Sequence variants of a minibinder against a tRNA-modifying enzyme

The starting design was a 66-residue minibinder with two helices joined by a loop. It was modeled against tRNA(Phe) (4-demethylwyosine(37)-C(7)) aminocarboxypropyltransferase from Methanosarcinales, possibly a single domain of that enzyme. All structures and effects on binding described here were computed, and none was tested experimentally.

Target sequence: MKKKLLAQRLENYIDKDELALLPRSWCIIGDAIIVRWKKGVTVWKLIGEALLAIYPRTRYVLLDYGIYGSFREPKRELIASRCTITSFGTTHRENGCLFKLDPMRIMFSAGNLHERQRLNGTCDDEVVIDMFAGIGYFTVPIAVHSRPKKILAIELNTQSYQYLKQNIRLNKIESRVIALHGDCSKLTPTNVADRVIMGYLSSEKYLRVGITALTSGGTLHYHEAVPEALYPQRPIRRIKRAALESGCEIKSIECRRVKKYSPGVLHSCFDVTIR

Starting binder sequence: LPEQYKGPLGRELLRKKQRYDRVMAQVDLMLDQGVEEEEQSKKMLRLLREAIELLAEQMDIKKAQQ

Folding the sequences together gives this model.
């Protein structure tokens, strides 16, 4: 429906070939519109102005060139705004949770909502460790929608950690969360957690740390970006090796396809219960 | 003195909170200095285990006050 409005607003300003190349979708994060870069499109400022007109409650439009670097930072360009932008900070509402972030610097994937929701109500009376907390992508929904004993939320990136602390206050969950800035390999206590979340998709070298943090009967949620041809075997082998090296017996492994991560690569999650 | 800290359960809650605050102050200082040596890492992990336990005990006391 809204893609038809974009074409209608631009049909008298651009030719037929340019109309055929218009973006068919975009994301709204808080009061920011994010549209993916597409080869062959040159009228980005017109697209940005049209999107602001379609969405009167938004402040600005970013053109998204993708994710770069080891911290998976977005590369984005401001292409339209209502007023002079003094701060890109925005507050995004999702699943009864509030997430403050700067979309110029921090990724927020609306496509992970179902994965974040599936733990709602399952963490009651649990000690949970979120080893790669980011701005609180898992920590916040768990603390808001469950009654955990405590969450230990660990984040290495300074900017993400500052937003994590803000989001803990914003959602009024301070009594349920210990937020730490640093390396999870040094900050994750052993044998304390009923549940461990490893939400960083390149975290296989931390599997021993995550497994040894679990108490008997505990559950690890291990996320991995895996080439489709290697799913589910590579993550399972990594998990089993880490458990063996830790002297830990695996009770079960349940495999989940979360979404497509990139061409030929899956975002996967493995629910590992130990004995 | 807030009402939740009055009475025998309230006094126990206050002691746990005060100890938690002291433990977390130590954690914060160690993080500022860096946790690079193995002995510093072991001490950090002991403090974190204590902080987790103290926070859980506070929640248990608050439930008992209801």
């Amino acid at each position: 429906m809204k893609k038809k409005l974009l074409a209608q607003r631009l049909e008298n300003y651009i030719d037929k070939d340019e109309l055929a190349l218009l973006p068919r979708s975009w994301c709204i994060i808080g009061d920011a519109i994010i549209v993916r870069w597409k080869k062959g499109v040159t009228v980005w400022k017109l697209i940005g102005e049209a999107l602001l007109a379609i969405y009167p409650r938004t402040r600005y439009v970013l053109l998204d060139y993708g994710i770069y670097g080891s911290f998976r930072e977005p590369k984005r360009e401001l292409i339209a705004s209502r007023c002079t932008i003094t701060s890109f900070g925005t507050t995004h509402r999702e699943n009864g949770c509030l997430f403050k972030l700067d979309p110029m610097r921090i990724m927020f994937s609306a496509g992970n909502l179902h994965e974040r929701q599936r733990l709602n109500g399952t963490c009651d009376d649990e000690v949970v460790i979120d080893m790669f907390a980011g701005i609180g992508y898992f920590t916040v929904p768990i603390a808001v929608h469950s009654r955990p004993k405590k969450i230990l939320a660990i984040e290495l990136n300074t900017q993400s950690y500052q937003y994590l602390k803000q989001n803990i206050r914003l959602n009024k969950i301070e009594s349920r969360v210990i937020a730490l800035h640093g390396d999870c390999s040094k900050l994750t206590p052993t044998n304390v957690a009923d549940r461990v979340i490893m939400g960083y998709l390149s975290s296989e070298k931390y599997l021993r740390v995550g497994i040894t943090a679990l108490t008997s009967g505990g559950t690890l949620h291990y996320h991995e970006a895996v080439p489709e041809a290697l799913y589910p075997q590579r993550p399972i082998r990594r998990i089993k090796r880490a458990a063996l090296e830790s002297g830990c017996e695996i009770k079960s492994i349940e495999c989940r396809r979360v979404k497509k991560y990139s061409p030929g690569v899956l975002h996967s999650c493995f629910d590992v219960t130990i004995r | 003195l807030p009402e939740q800290y009055k009475g025998p359960l309230g006094r126990e809650l206050l002691r746990k909170k005060q100890r938690y605050d002291r433990v977390m102050a130590q954690v914060d200082l160690m993080l500022d200095q860096g946790v690079e040596e193995e002995e510093q890492s072991k001490k950090m992990l002991r403090l974190l285990r204590e902080a987790i336990e103290l926070l859980a005990e506070q929640m248990d006391i608050k439930k008992a006050q209801q």

The binder's second helix made most of the contacts. Near its beginning, Met44 and Leu45 lay against target Leu187. In its middle, Leu48, Arg49 and Ile52 met target Leu180, Thr190 and Val127, respectively. Farther along, Leu55 and Met59 rested on target Lys150 and Lys149, and Lys63 formed a salt bridge with target Asp125. From the first helix, Met24 touched target Ile178.

The first mutant, Arg49→Asn, replaced an arginine that hydrogen-bonded to target Thr190 and leaned on Val192 in the same loop. It was disfavored by the calculation. The binder could not be placed reliably, perhaps because asparagine is too short to reach that loop.

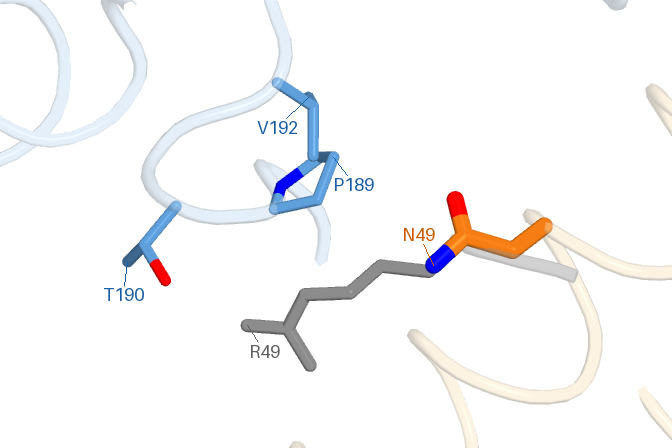
Binder Arg49→Asn, with the old side chain in gray, the new one in orange, and target Pro189, Thr190 and Val192 in blue. The close-ups each come from a single predicted structure, whose polar contacts are dashed; some don't hold up in repeat predictions, and the text doesn't count them.

Leu48→Tyr changed the leucine lying on Leu180 in a target strand. The calculation disfavored it, and no dependable binding arrangement emerged. A larger, rigid ring may fit poorly in the space that leucine occupied.

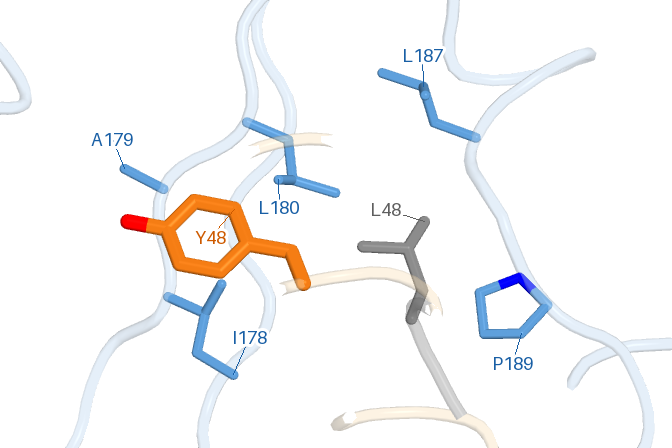
Binder Leu48→Tyr near target Leu180, Leu187 and Pro189.

Leu45→Lys put a charged side chain where leucine had touched target Leu187, Thr188 and Pro189. This mutant was strongly favored and became the parent, the design on which further mutations were made. Lys45 kept those contacts, added target Lys186 and hydrogen-bonded to the backbone of target Ser185. Binder Ser41 also gained contact with target Lys186, including a hydrogen bond to its backbone. Lysine's carbon chain probably preserved the nonpolar packing while its amino group reached a carbonyl of the target helix.

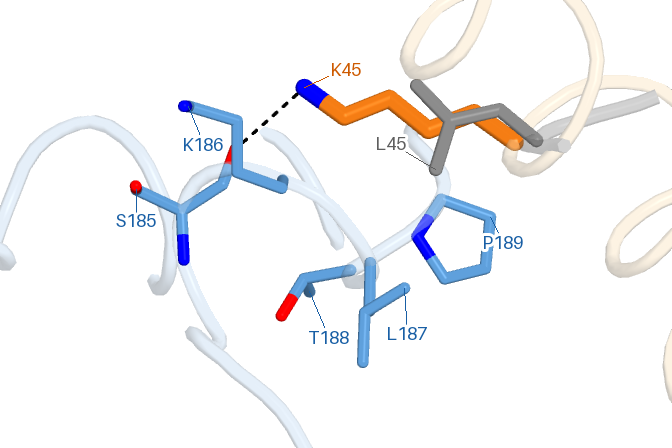
Binder Leu45→Lys beside target Ser185 through Pro189.

In the new parent, Leu48 touched both Leu180 and Pro189 of the target. Leu48→Phe was strongly disfavored, leaving the binder's placement uncertain. Phenylalanine lacks tyrosine's hydroxyl, so the two results together suggest that the ring itself was the difficulty.

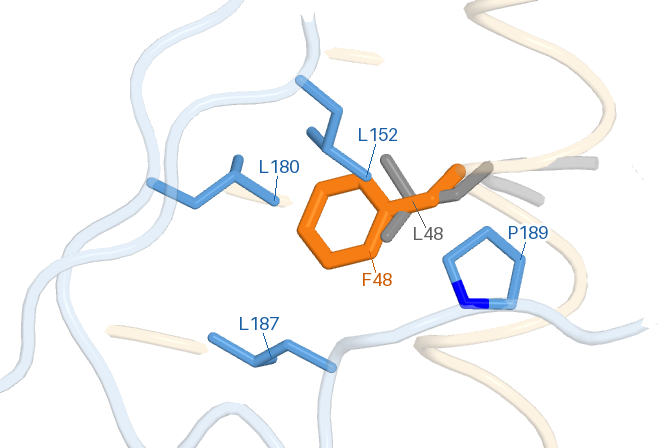
Binder Leu48→Phe among target Leu152, Leu180, Leu187 and Pro189.

Arg49→Ile replaced an arginine that now hydrogen-bonded to both the backbone and side chain of target Thr190 while touching target Val192. The calculation disfavored the change. Isoleucine lay against target Pro189 and Val192 but made neither hydrogen bond, and the nonpolar contact apparently could not compensate.

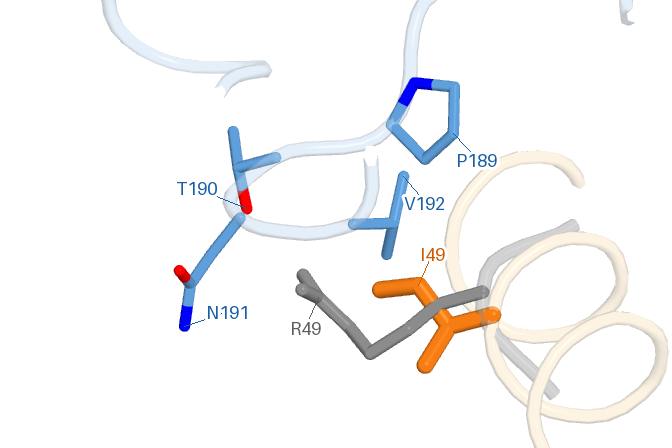
Binder Arg49→Ile beside target Pro189, Thr190, Asn191 and Val192.

Ser41→Ala, early in the second helix, removed the hydroxyl bonded to the backbone of target Lys186. The result was essentially neutral, and the parent was kept. Alanine still touched that lysine, although binder Val35 lost contact with target Leu187. The serine's hydrogen bond seemed to contribute little, as can happen when water is an equally good partner.

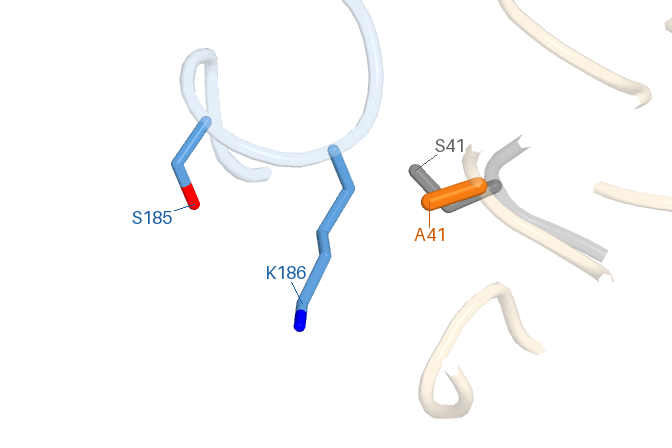
Binder Ser41→Ala near target Ser185 and Lys186.

Val27→Tyr enlarged a first-helix residue that only grazed target Leu180. It was strongly disfavored by the calculation, which gave no trustworthy placement. A light contact need not mean spare room, and the ring may have crowded the target or the binder's other helix.

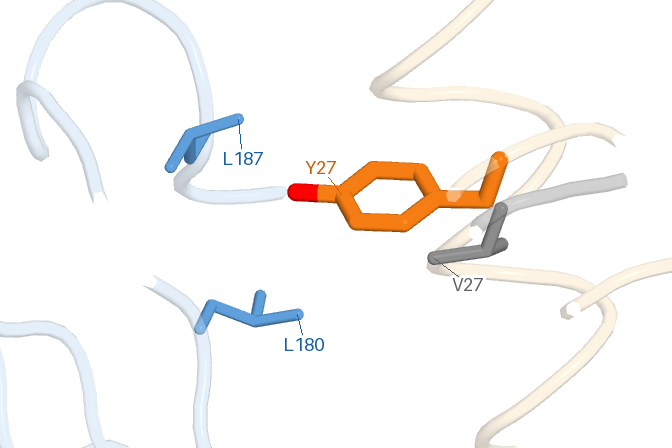
Binder Val27→Tyr near target Leu180 and Leu187.

Leu31→Phe/Leu55→Asp changed a leucine in each helix, the first touching target Leu187 and the second target Lys150. The pair was disfavored. Phe31 spread across target Leu180, His181 and Leu187, and Asp55 formed a salt bridge with target Lys150, while binder Val35 lost its contact. The cost of stripping water from aspartate or accommodating the ring may have outweighed the gains, but the two effects could not be separated.

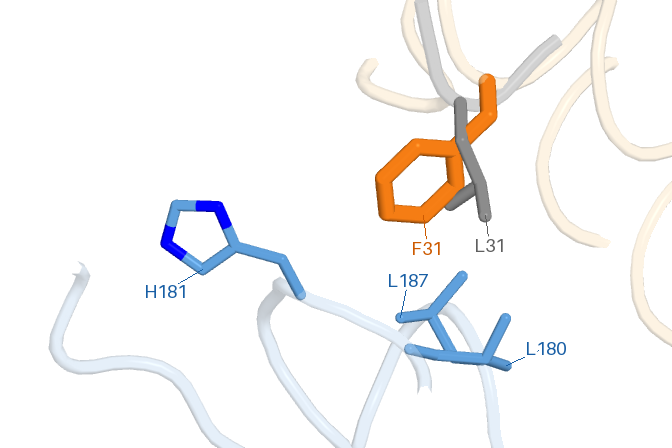
Binder Leu31→Phe beside target Leu180, His181 and Leu187.

Tyr20→Phe/Glu36→Arg altered a first-helix tyrosine that brushed target Lys150 and Ile178, and a loop glutamate whose backbone hydrogen-bonded to target Lys186. The calculation showed no real preference, so the parent stayed. Phe20 had no persistent contact and Arg36 only skimmed target Lys186, suggesting that the original contacts were dispensable in this parent.

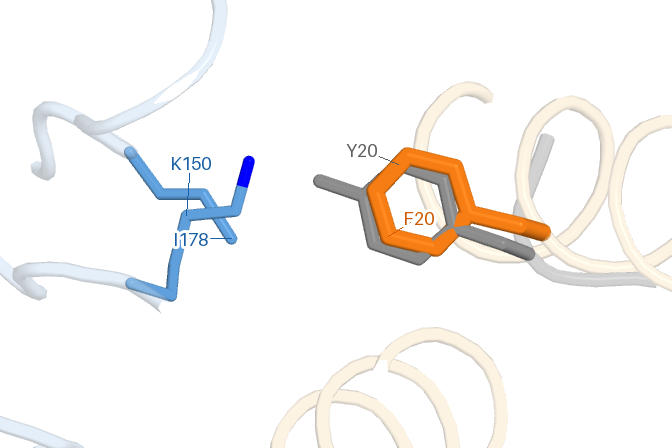
Binder Tyr20→Phe near target Lys150 and Ile178.

Tyr20→Asn/Glu36→Ala replaced the same lightly touching tyrosine and backbone-bonded glutamate. This combination was disfavored. Asn20 made no lasting contact, Ala36 grazed target Lys186, and binder Leu48 gained contact with target Leu187. The losses resembled those of the previous mutant, so the contacts did not explain the different outcome.

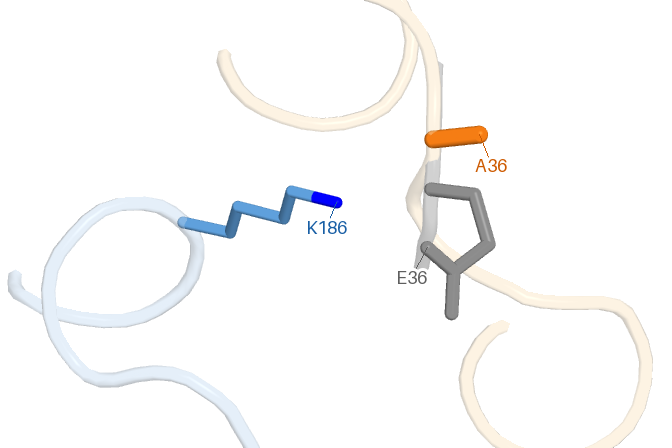
Binder Glu36→Ala beside target Lys186.

Leu31→Glu/Ser41→Arg introduced charges where leucine had met target Leu187 and serine had bonded to target Lys186. The calculation strongly disfavored this mutant and could not position it with confidence. Glutamate may have been partly buried among the target's leucines, or arginine may have been too bulky for the serine's place.

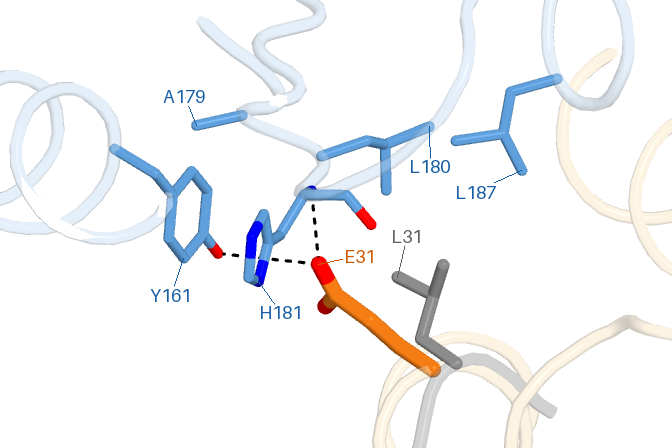
Binder Leu31→Glu near target Tyr161, Leu180, His181 and Leu187.

Leu55→Ala shortened the side chain resting on target Lys150. It was strongly favored and was carried forward with Lys45 as the new parent. Alanine still touched the target lysine, and contacts appeared along the helix: binder Leu48 reached target Leu187, binder Ile52 reached target Leu152, and binder Asp60 formed a salt bridge with target Lys149. Binder Val35 lost its contact. The smaller residue probably let the helix settle more closely, showing how trimming one side chain can help its neighbors.

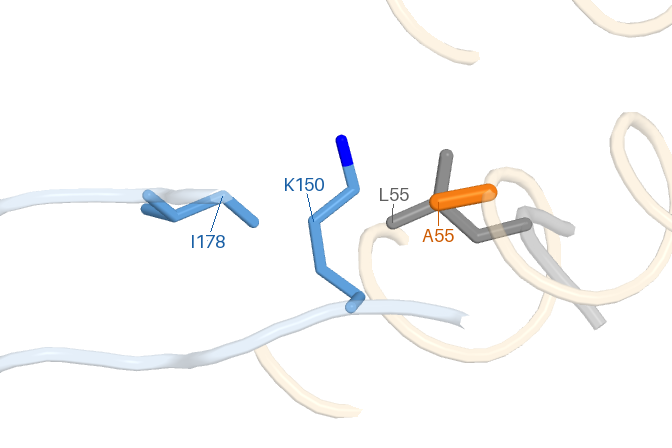
Binder Leu55→Ala near target Lys150 and Ile178.

Leu31→Asn/Met59→His replaced a leucine that by now only brushed target Leu180, His181 and Leu187, and a methionine lying on target Lys149. The calculation favored the pair, and both mutations joined the parent. Asn31 touched target Leu180 and hydrogen-bonded to target Tyr161 and the backbone of target His181. His59 kept the lysine contact and hydrogen-bonded to target Asp125.

Elsewhere in the binder, Tyr20 traded its contact with target Ile178 for a hydrogen bond to target Lys150, Val35 regained target Leu187 as Leu48 lost it, and Lys63 settled against target Asp125. Both new side chains plausibly helped by finding polar partners, though neither was tried alone.

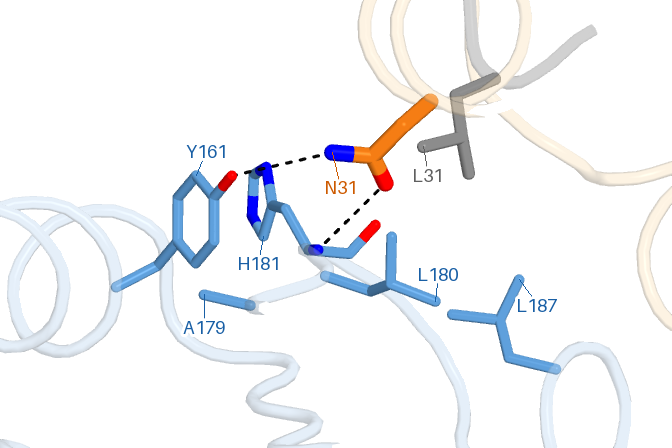
Binder Leu31→Asn near target Tyr161, Leu180, His181 and Leu187.

Tyr20→Pro/Ala56→Trp changed the tyrosine now bonded to target Lys150 and a second-helix alanine touching target Lys149. It was strongly disfavored. The binder shifted on the target, and Pro20 made no stable contact. Trp56 still touched target Lys149, but binder Asp60 lost its salt bridge and binder Lys63 its packing against target Asp125. Proline may have distorted the first helix, or tryptophan may have wedged the second away.

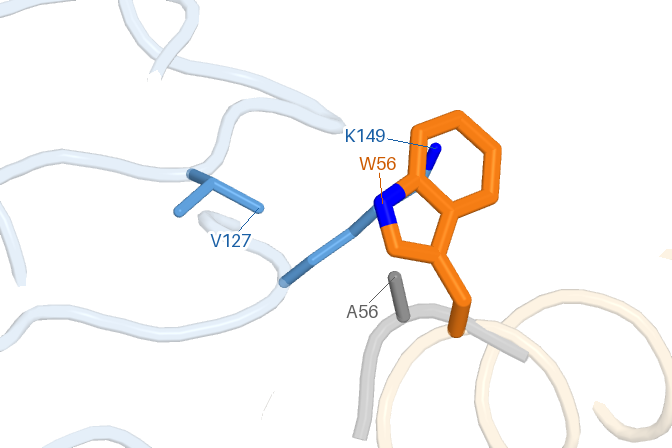
Binder Ala56→Trp beside target Val127 and Lys149.

Val27→Ile/Lys62→Val altered the valine grazing target Leu180 and a second-helix lysine with no regular target partner. The mutant was neither favored nor disfavored, and the parent was retained. Ile27 touched the target just as lightly, and Val62 stayed clear of it. Position 27 apparently had room for an extra carbon, though not for the earlier ring.

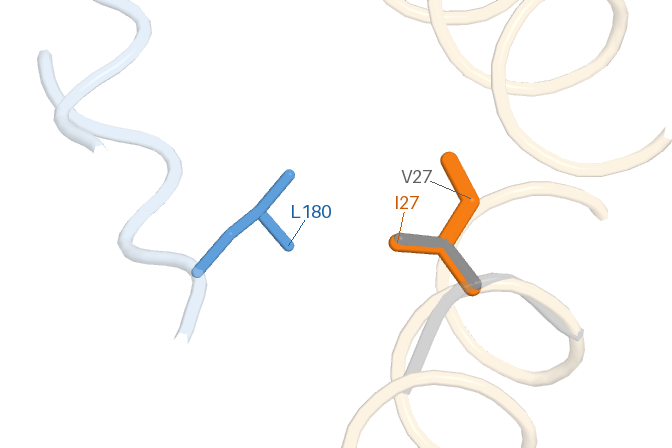
Binder Val27→Ile near target Leu180.

Val35→Trp enlarged the loop residue resting on target Leu187. It was disfavored by the calculation. Tryptophan covered target Gly182, Lys186 and Leu187, and binder Leu48 regained that leucine. However, binder Glu36 and Ser41 lost their hydrogen bonds to target Lys186, and binder Asn31 lost contact with target Leu180. The ring seemed to gain its contacts by displacing its neighbors.

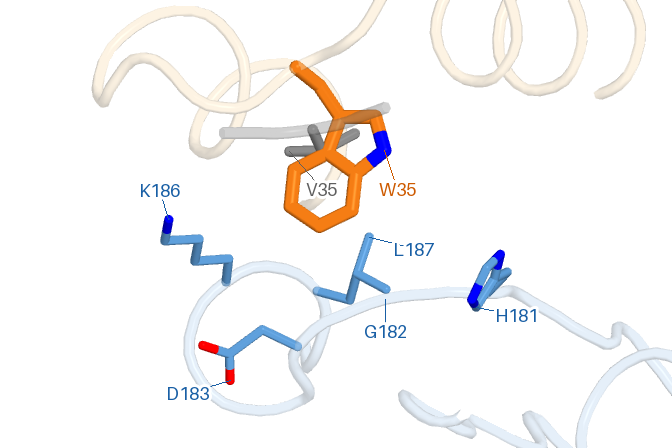
Binder Val35→Trp near target Gly182, Lys186 and Leu187.

The best design overall carried Leu31→Asn/Leu45→Lys/Leu55→Ala/Met59→His. It was strongly favored over the starting design, and its interface was predicted with confidence.

Final binder sequence: LPEQYKGPLGRELLRKKQRYDRVMAQVDLMNDQGVEEEEQSKKMKRLLREAIELAAEQHDIKKAQQ

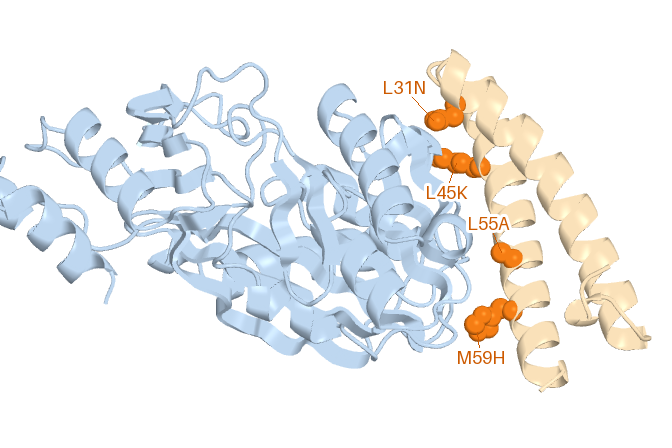
The final complex, with the target in pale blue, the binder in pale orange, and side chains that differ from the start as orange spheres.

Against this target, the predictions favor a helix with a nonpolar center and polar contacts on either side. Binder Met44, Leu48 and Ile52, supported by Met24, cover the patch formed by target Val127, Leu152, Ile178, Leu180 and Leu187. Long side chains with hydrogen-bonding tips are preferred at binder positions 45 and 49, with lysine reaching the backbone of target Ser185 and arginine reaching target Thr190. Alanine is favored at position 55, against target Lys150. Binder Asn31 and His59 are favored as a pair, facing target Tyr161 and Asp125, while binder Asp60 and Lys63 complement the charges of target Lys149 and Asp125.

The predictions argue against aromatic rings at binder positions 27, 35 and 48, and against shorter replacements for Arg49. On the less direct evidence of paired mutations, they also discourage proline at 20, glutamate at 31, arginine at 41 and tryptophan at 56. Overall, they favor side chains that reach the target's polar groups while leaving the second helix room to lie close along its surface.